An arginine surrounded by acidic residues was the landmark of this site. It sat on a strand between two nearby glutamates, next to a hydrophobic patch formed by helices, a strand and a loop. The target was a YbjN domain-containing protein from Lachnospiraceae, possibly a single domain of it, and the binder was a nanobody. Every structure and every verdict on binding here was computed, and none was measured.

Target sequence: MFTRKEDRLLKTLNDFYDYVTSQGIDKNAIYEETGEGFAVVSFPERGEKDCIYNIAIVFYENDNDVEIYVRKPIKDFDELTLLRKLNSLNCEYTDVTFLVDENMLTVKSHLLSQGKLENVLIKMVSDVQLAQTEFIKI

Starting nanobody: QVQLVESGGGLVQAGGSLRLSCAASGISFGSVDAAWYRQDPGKQRALVARIGMFGTTYYDDSVKGRFTISRDNAKNTVHLQMNSLKPEDTAVYYCNAFDYDEEQDYWGQGTQVTVSS

The predicted pose of the binder on its target:
């Protein structure tokens, strides 16, 4: 479905794929979707107890910011208990948002990358590690 | 055919160091998560450390600060640097790769680590 575009407008997204190539990461393990004014890349990562997280990075056309989503399925939960826990986490951590939507636990962040891929990767790794640390407790 | 081959195990005195290596063929570490597990006699394999495609790491609490997992996709290898070794680190260590497309774990044959007092 996705087509290769040599004239991609997003410098940070182009830098992302250059990084992927430079690190020997298989581009076929990365899914891309494009929309008006943005592109999303997503890929899986295995976490604790063999659960599988979906990590998505939204690159915006202005090339100044990204959104990062780290999501894992959840089922068989008490809604009130879960929402109270997520609220407590949101009081503790100021640079991410914890949420649940359609049975997906999510760490969401918005980052002013200033067109620098390094900042995106550092935040993404931090968000994944945070999700793995806190979601295992739920 | 996927094959994972561990090396670097052996006998070491407490407080010493070992570096485990895992070489893969038939699968690229660039497309998978890689991990080290340990197995004690009569017990199930337990996760020691995992590293994702983009370098996200996870460590069992008992090894945090002492062990470091790393990957070298150019050589198609994964490593576990084991420092400040303790007798309780004695176990067979297994390299693991998880293929998301096949939803399949692949395992090496294991390498023995023995830490003497």
């Amino acid at each position: 479905m996705f087509t290769r575009k040599e004239d991609r407008l997003l410098k940070t997204l182009n830098d992302f794929y250059d990084y992927v190539t430079s690190q020997g990461i298989d581009k076929n393990a990365i899914y891309e979707e494009t929309g008006e004014g943005f592109a999303v890349v997503s890929f899986p990562e295995r976490g604790e107890k063999d659960c599988i997280y979906n990590i998505a990075i939204v690159f915006y056309e202005n090339d100044n910011d990204v959104e990062i989503y780290v999501r894992k399925p959840i089922k068989d939960f008490d809604e009130l208990t879960l929402l109270r826990k997520l609220n407590s986490l949101n009081c503790e951590y100021t640079d991410v948002t914890f949420l649940v939507d359609e049975n997906m636990l999510t760490v969401k962040s918005h980052l002013l990358s200033q067109g620098k891929l390094e900042n995106v990767l550092i935040k993404m790794v931090s968000d994944v590690q945070l999700a793995q640390t806190e979601f295992i407790k739920i | 055919q996927v094959q994972l081959v561990e090396s670097g195990g052996g006998l070491v005195q407490a407080g010493g160091s070992l570096r485990l290596s895992c070489a893969a063929s038939g699968i690229s570490f660039g497309s998978v998560d890689a991990a080290w597990y340990r197995q004690d006699p009569g017990k199930q394999r337990a996760l020691v450390a995992r590293i994702g495609m983009f370098g996200t790491t996870y460590y069992d609490d008992s090894v945090k600060g002492r062990f470091t997992i790393s990957r070298d996709n150019a050589k198609n290898t994964v490593h576990l640097q084991m420092n400040s070794l303790k007798p309780e680190d004695t176990a067979v260590y297994y390299c693991n790769a998880f293929d998301y497309d096949e939803e399949q774990d692949y395992w090496g044959q294991g390498t023995q680590v023995t830490v003497s007092s």

Residues were numbered sequentially along each chain, with no antibody numbering scheme. The arginine was target R46, part of a stretch from P44 to E48 that the binder approached with all three CDRs. The hydrophobic patch, which included target F16, Y19, F43 and M124, faced CDR2, while the target loop from G24 to D26 faced CDR1. Each round was compared with the baseline, the best design up to that point.

Round 1 made the edits S31→A + F98→Y. Binder S31, in CDR1, had rested against target D26, and F98, in CDR3, against target R46 and I52. The pair ranked better and became the baseline. A31 still touched D26, while Y98 kept R46 but not I52. The contact with D26 evidently did not need a hydroxyl, and tyrosine preserved a ring that could lie along an arginine. No new contact explained the gain, and neither edit could be credited alone.

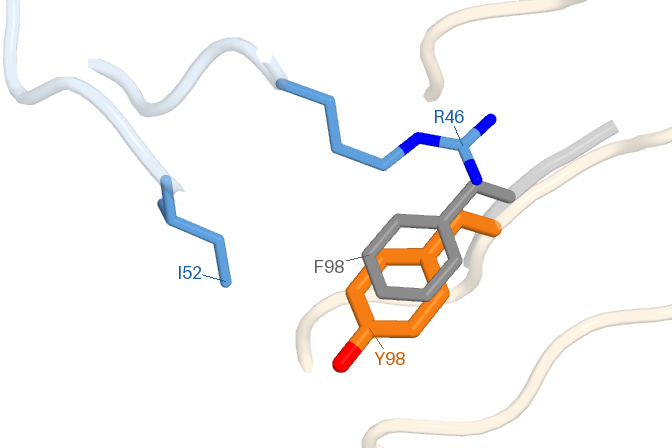
F98→Y beside target R46 and I52, with the old side chain in gray, the new one in orange and target residues in blue. In every panel, a dashed line is a polar contact in that particular model; a bond that most other predictions lack is treated as absent in the text.

Round 2 tried G30→L in CDR1, where the glycine had formed a backbone-to-backbone hydrogen bond with target D26. Computed binding went down sharply, and the edit was dropped. The leucine leaned on target G24, and the hydrogen bond was gone. A bulky side chain probably kept the two backbones from meeting as closely as they had.

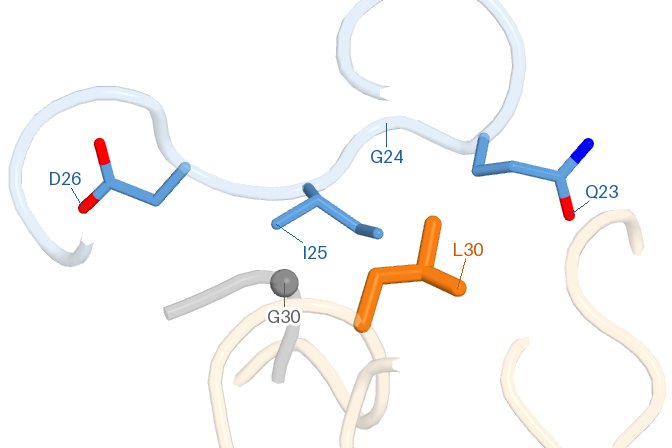
G30→L next to target Q23, G24, I25 and D26.

Round 3 introduced A35→G at a CDR1 position that had no consistent contact with the target. The variant ranked about level with the baseline, which stayed in place. Glycine made no steady contact either, so the lost methyl group seemed to matter little to the interface.

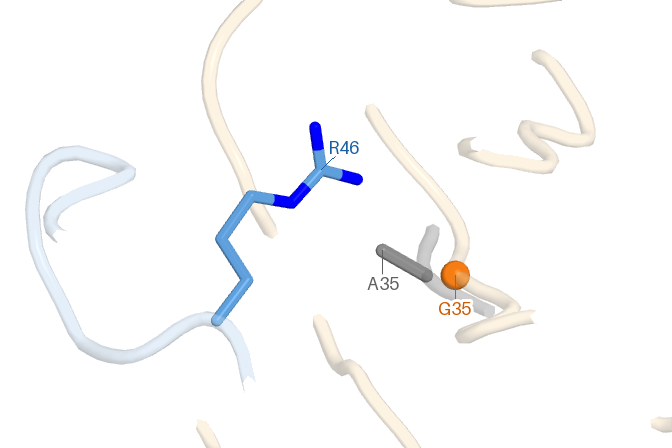
A35→G, shown with target R46.

In round 4 the edit was Y100→H, in CDR3. The tyrosine had lain against target P44, E45, R46 and I52 and had hydrogen-bonded to the backbone of R46. The edit was predicted to boost binding and was carried forward. Histidine touched the same residues without that hydrogen bond, and over in CDR2, binder F54 picked up a contact with target I30. A smaller ring, still flat and polar, may have fitted this partly charged surface more easily and let the rest of the binder settle.

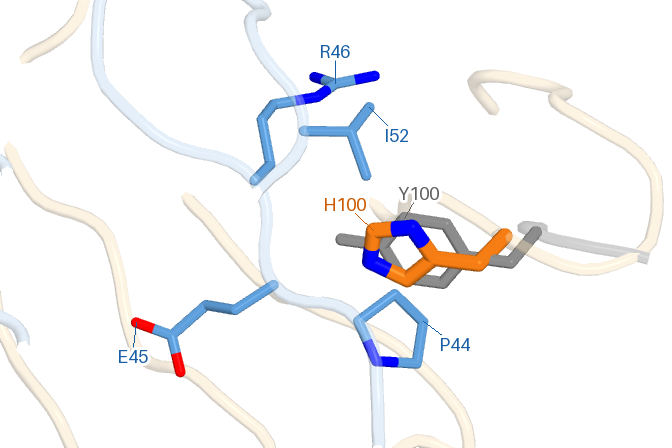
Y100→H among target P44, E45, R46 and I52.

Round 5 tested T56→D in CDR2, where the threonine had been in contact with target E45 and V128. Computed binding was essentially unchanged, and the baseline kept its threonine. The aspartate gave up that packing and placed a negative charge near E45, while framework residue N73 lost a hydrogen bond to the backbone of target G24. These changes looked unfavorable, so the contacts did not explain the neutral result.

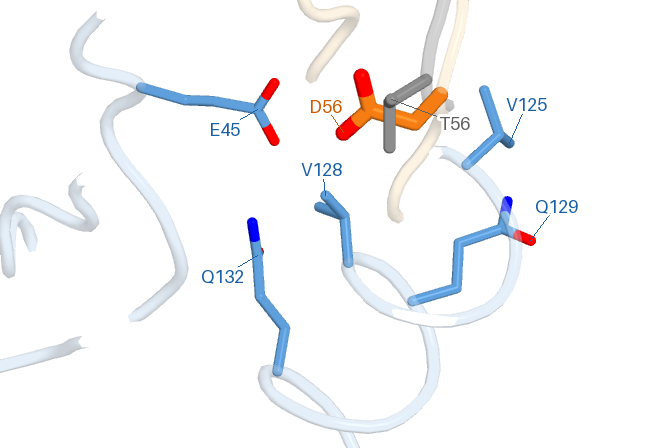
T56→D near target E45, V125, V128, Q129 and Q132.

Round 6 turned to F54→H. This CDR2 phenylalanine had sat in the hydrophobic patch, among target F16, Y19, V20, I25, I30, F43 and M124. The variant scored far below the baseline and was set aside. It could not be placed on the target with any confidence, so there were no new contacts to read. Burying histidine means stripping water from its ring nitrogens, and this nonpolar pocket probably offered little in return.

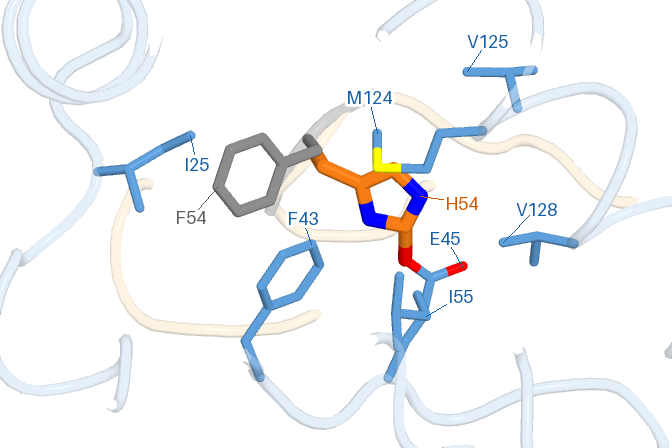
F54→H with target residues including I25, F43, M124 and V128.

Round 7 combined Y58→L + Y98→R. In CDR2, binder Y58 had both packed against and hydrogen-bonded to target E48. In CDR3, Y98 touched target R46 and, in the current baseline, I52 as well. The result was a poorer predicted binder, and neither edit was kept. L58 only grazed E48 and Q132, R98 brought its positive charge up against R46, and binder H100 lost touch with E45 and I52. The missing hydrogen bond and the repulsion between arginines were both plausible causes, and this round could not separate them.

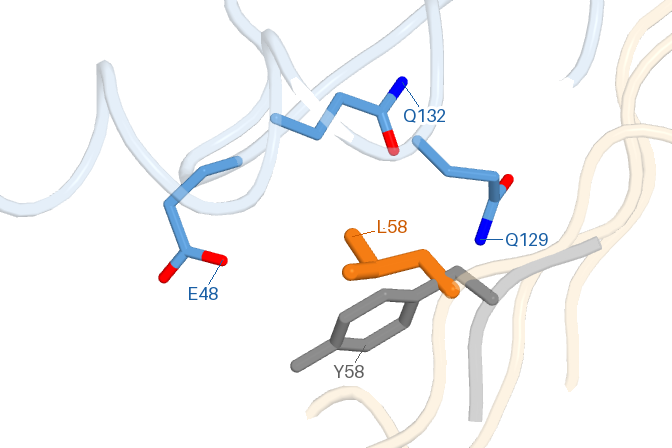
Y58→L beside target E48, Q129 and Q132.

Round 8 examined F54→L, replacing the ring that had reached across the hydrophobic pocket from target F16 to M124. It ranked worse, so phenylalanine stayed. Leucine held on to F16, Y19, I25 and F43 but no longer reached V20, I30 or M124, and the hydrogen bond from binder N73 to target G24 was lost. Unlike histidine, it still gave a defined complex. The likely reading was that leucine had suitable chemistry for the pocket but too little size to fill it.

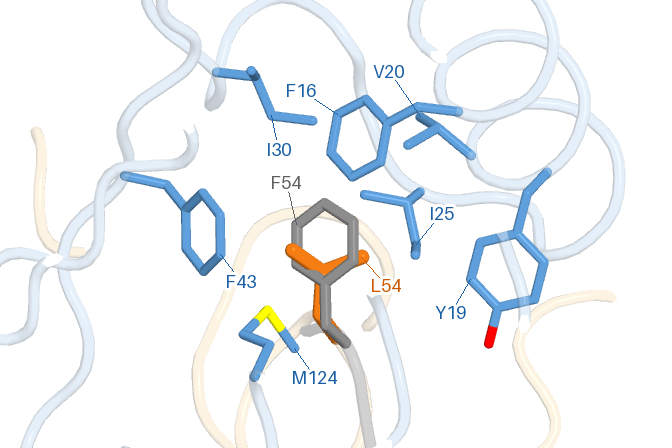
F54→L amid target F16, Y19, V20, I25, I30, F43 and M124.

Round 9 paired M53→G + N96→Y. Binder M53, in CDR2, had covered target I25, A29 and F43, whereas N96, in CDR3, had only brushed target R46. Together the edits were predicted to diminish binding greatly, and both were discarded. No reliable arrangement of the complex emerged. Glycine may have uncovered the rim of the hydrophobic patch and loosened CDR2, or tyrosine may have crowded R46, but neither edit was tested by itself.

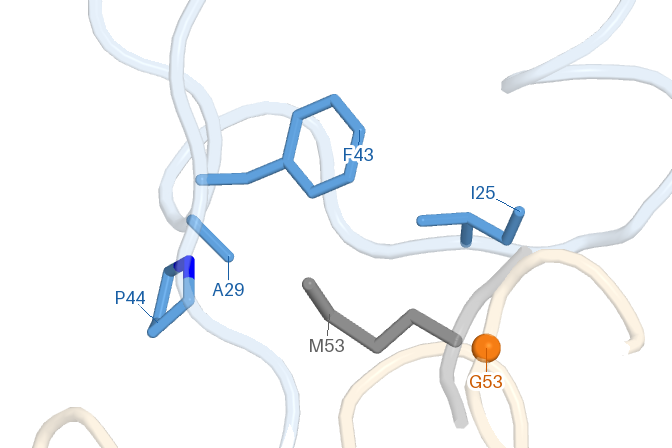
M53→G beside target I25, A29, F43 and P44.

Round 10 brought two CDR2 edits, R50→I + F54→P. Binder R50 had lain along target R46 and hydrogen-bonded to the backbone of G47, and F54 had occupied the hydrophobic pocket. This variant ranked far worse and left the baseline as it was. Its position on the target was too uncertain to interpret. Isoleucine could not have made the arginine's side-chain hydrogen bond, and proline would have left much of the pocket empty while constraining the loop. The loss agreed with the earlier edits at position 54, though either change could have contributed.

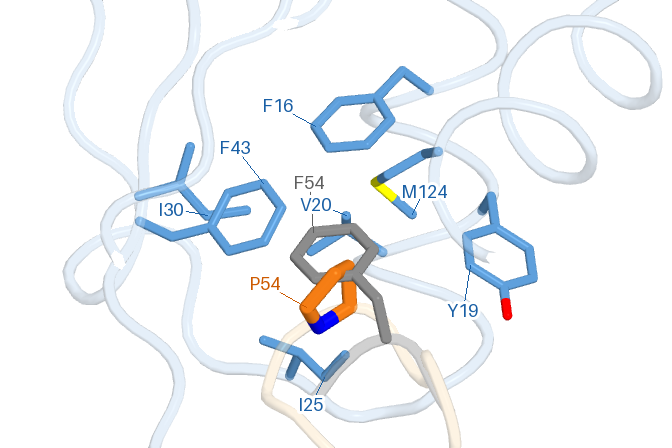
F54→P with target F16, Y19, V20, I25, I30, F43 and M124.

Round 11 made the edit H100→L, where the binder's histidine had nestled against target P44, E45, R46 and I52. Computed binding fell steeply, and histidine was retained. Leucine still met P44, E45 and I52 but lost R46, and binder N73 again lost its hydrogen bond to target G24. Both tyrosine and histidine had reached R46, which suggested that this position needed a flat, polar ring beside the arginine and that a smaller size alone was no advantage.

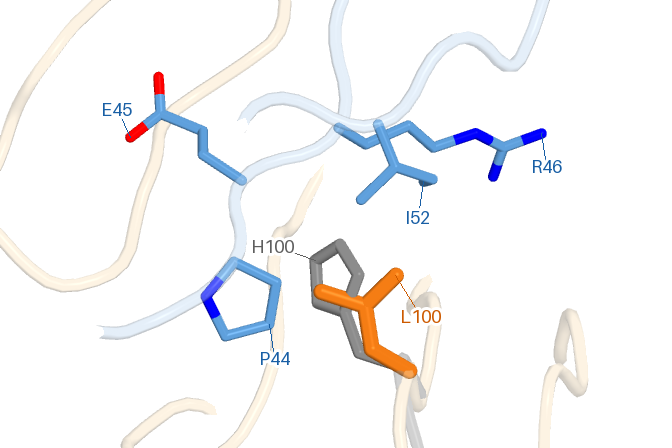
H100→L among target P44, E45, R46 and I52.

Round 12 tried Y98→I at the CDR3 position that had been touching target R46 and I52. The variant scored neither above nor below the baseline to any clear degree and was not adopted. Isoleucine kept the contact with R46 but not with I52, and binder D101 gained a hydrogen bond to target Y31. A ring therefore appeared dispensable at position 98, where an uncharged aliphatic side chain served about as well.

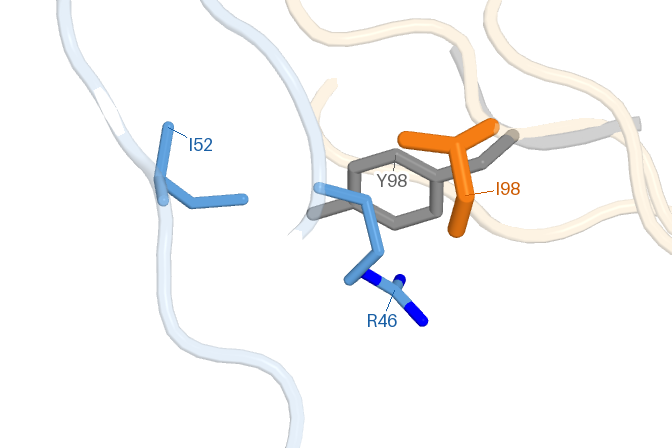
Y98→I beside target R46 and I52.

Round 13 tested G30→S at the binder glycine whose backbone had been hydrogen-bonded to that of target D26. The edit was predicted to diminish binding and was not kept. Serine preserved the hydrogen bond and even added packing against I25 and D26, so the contacts did not account for the decline. Taken with the larger loss for leucine, the result hinted that CDR1 relied on the close approach or the backbone angles that glycine allows.

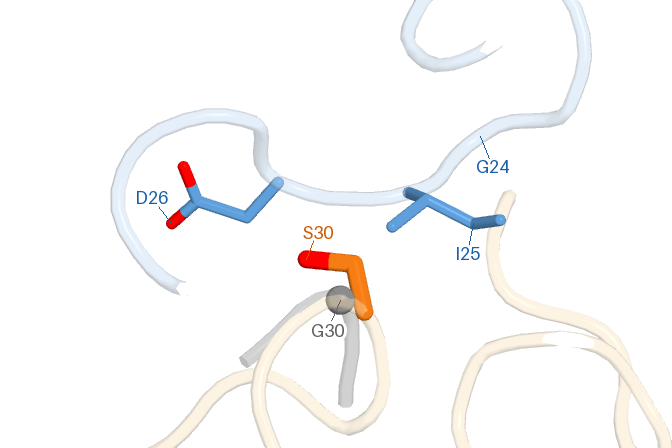
G30→S next to target G24, I25 and D26.

Round 14 introduced R50→K in CDR2. The binder's arginine had rested against target R46 and donated a hydrogen bond to the backbone of G47. The lysine variant was a better predicted binder and became the new baseline. K50 formed a salt bridge with target E45, hydrogen-bonded to Q132 and to the backbone of R46, and packed against R46 and G47. Binder D101 also bonded to target Y31, although that had brought no net gain in round 12. The compact amino group probably fitted among these partners better than arginine's broad tip, and it may have offset the repulsion between binder D33 and target E45.

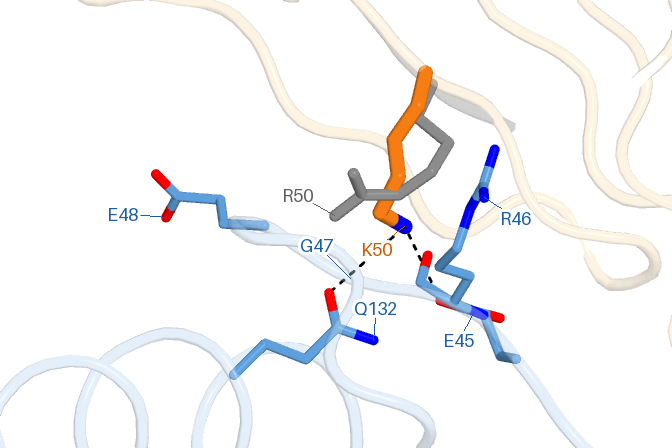
R50→K among target E45, R46, G47, E48 and Q132.

Round 15 applied F54→E + Y58→R, both in CDR2. Binder F54 had filled the hydrophobic pocket, and Y58 had lain against target E48 and shared a hydrogen bond with it. The pair scored far below the baseline and was rejected. The modelling settled on no trustworthy complex. Arginine might in principle have paired with E48, but burying a glutamate among nonpolar residues is very costly. That made position 54 the likelier cause, though the edits were not separated.

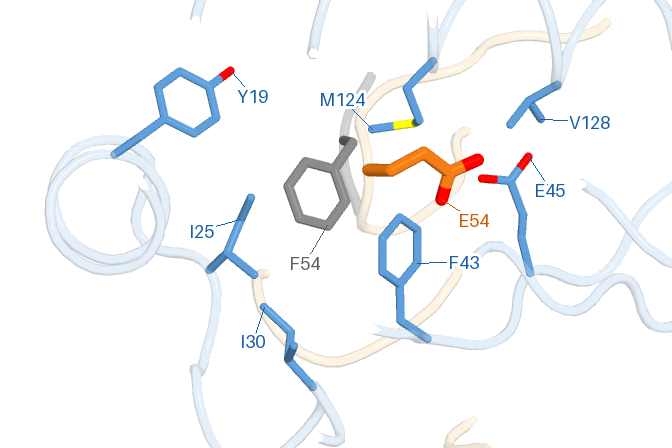
F54→E, with the variant laid onto the baseline's pose, near target Y19, I25, I30, F43, E45, M124 and V128.

Round 16 joined D33→W + T56→V. Binder D33, in CDR1, had hydrogen-bonded to the backbone of target R46 while touching the similarly charged E45. T56, in CDR2, had hydrogen-bonded to E45 and packed against V125 and V128. Computed binding went down by a wide margin, and the baseline stood. W33 spread over P44, E45, R46 and I52, and V56 kept V125 and V128, but neither retained its predecessor's hydrogen bond. Binder K50 also lost contact with target G47, F54 lost I30, and Y58 lost its hydrogen bond to E48. Since position 56 had tolerated aspartate, the bulky tryptophan was the stronger suspect for disturbing the interface, though this remained an inference.

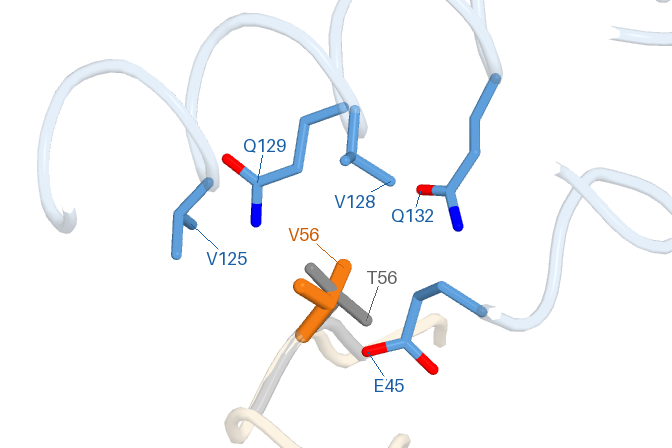
T56→V near target E45, V125, V128, Q129 and Q132.

The best design overall was the one from round 14, carrying S31→A + R50→K + F98→Y + Y100→H. It ranked far better than the starting nanobody, and its interface was predicted with confidence.

Final nanobody: QVQLVESGGGLVQAGGSLRLSCAASGISFGAVDAAWYRQDPGKQRALVAKIGMFGTTYYDDSVKGRFTISRDNAKNTVHLQMNSLKPEDTAVYYCNAYDHDEEQDYWGQGTQVTVSS

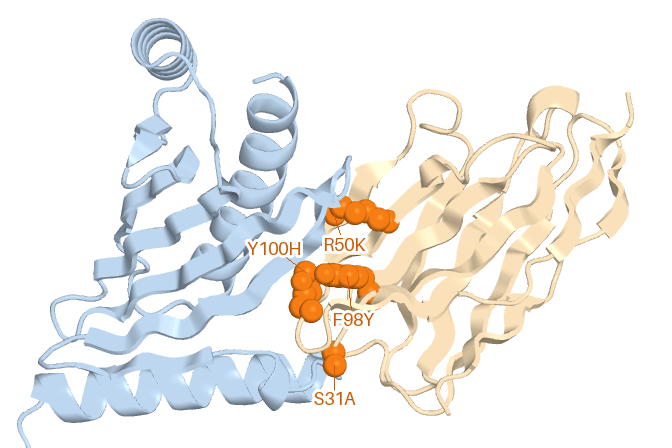
The whole final complex, with the target in pale blue, the binder in pale orange and the side chains that differ from the start as orange spheres.

For this target, the predictions favored a hydrophobic anchor beside a closely fitted polar region. The anchor was a large nonpolar ring at binder position 54, filling the pocket around target F16, Y19, F43 and M124, with M53 at its rim. Along the target's P44 to E48 stretch, they favored lysine at binder position 50 to pair with E45 and a small polar ring at position 100 to lie against R46. Binder D33, Y58 and D105 supplied further hydrogen bonds and a salt bridge, although none was tested alone. At the target's D26 loop, glycine was preferred at binder position 30, while positions 35, 56 and 98 each tolerated a substitution.

The clearest things to avoid, according to the predictions, were a smaller or more polar residue at binder position 54, a side chain at position 30 and leucine in place of the ring at position 100. The paired edits also cautioned, less firmly, against bulk at position 33 and against a positive charge at position 98, directly beside target R46.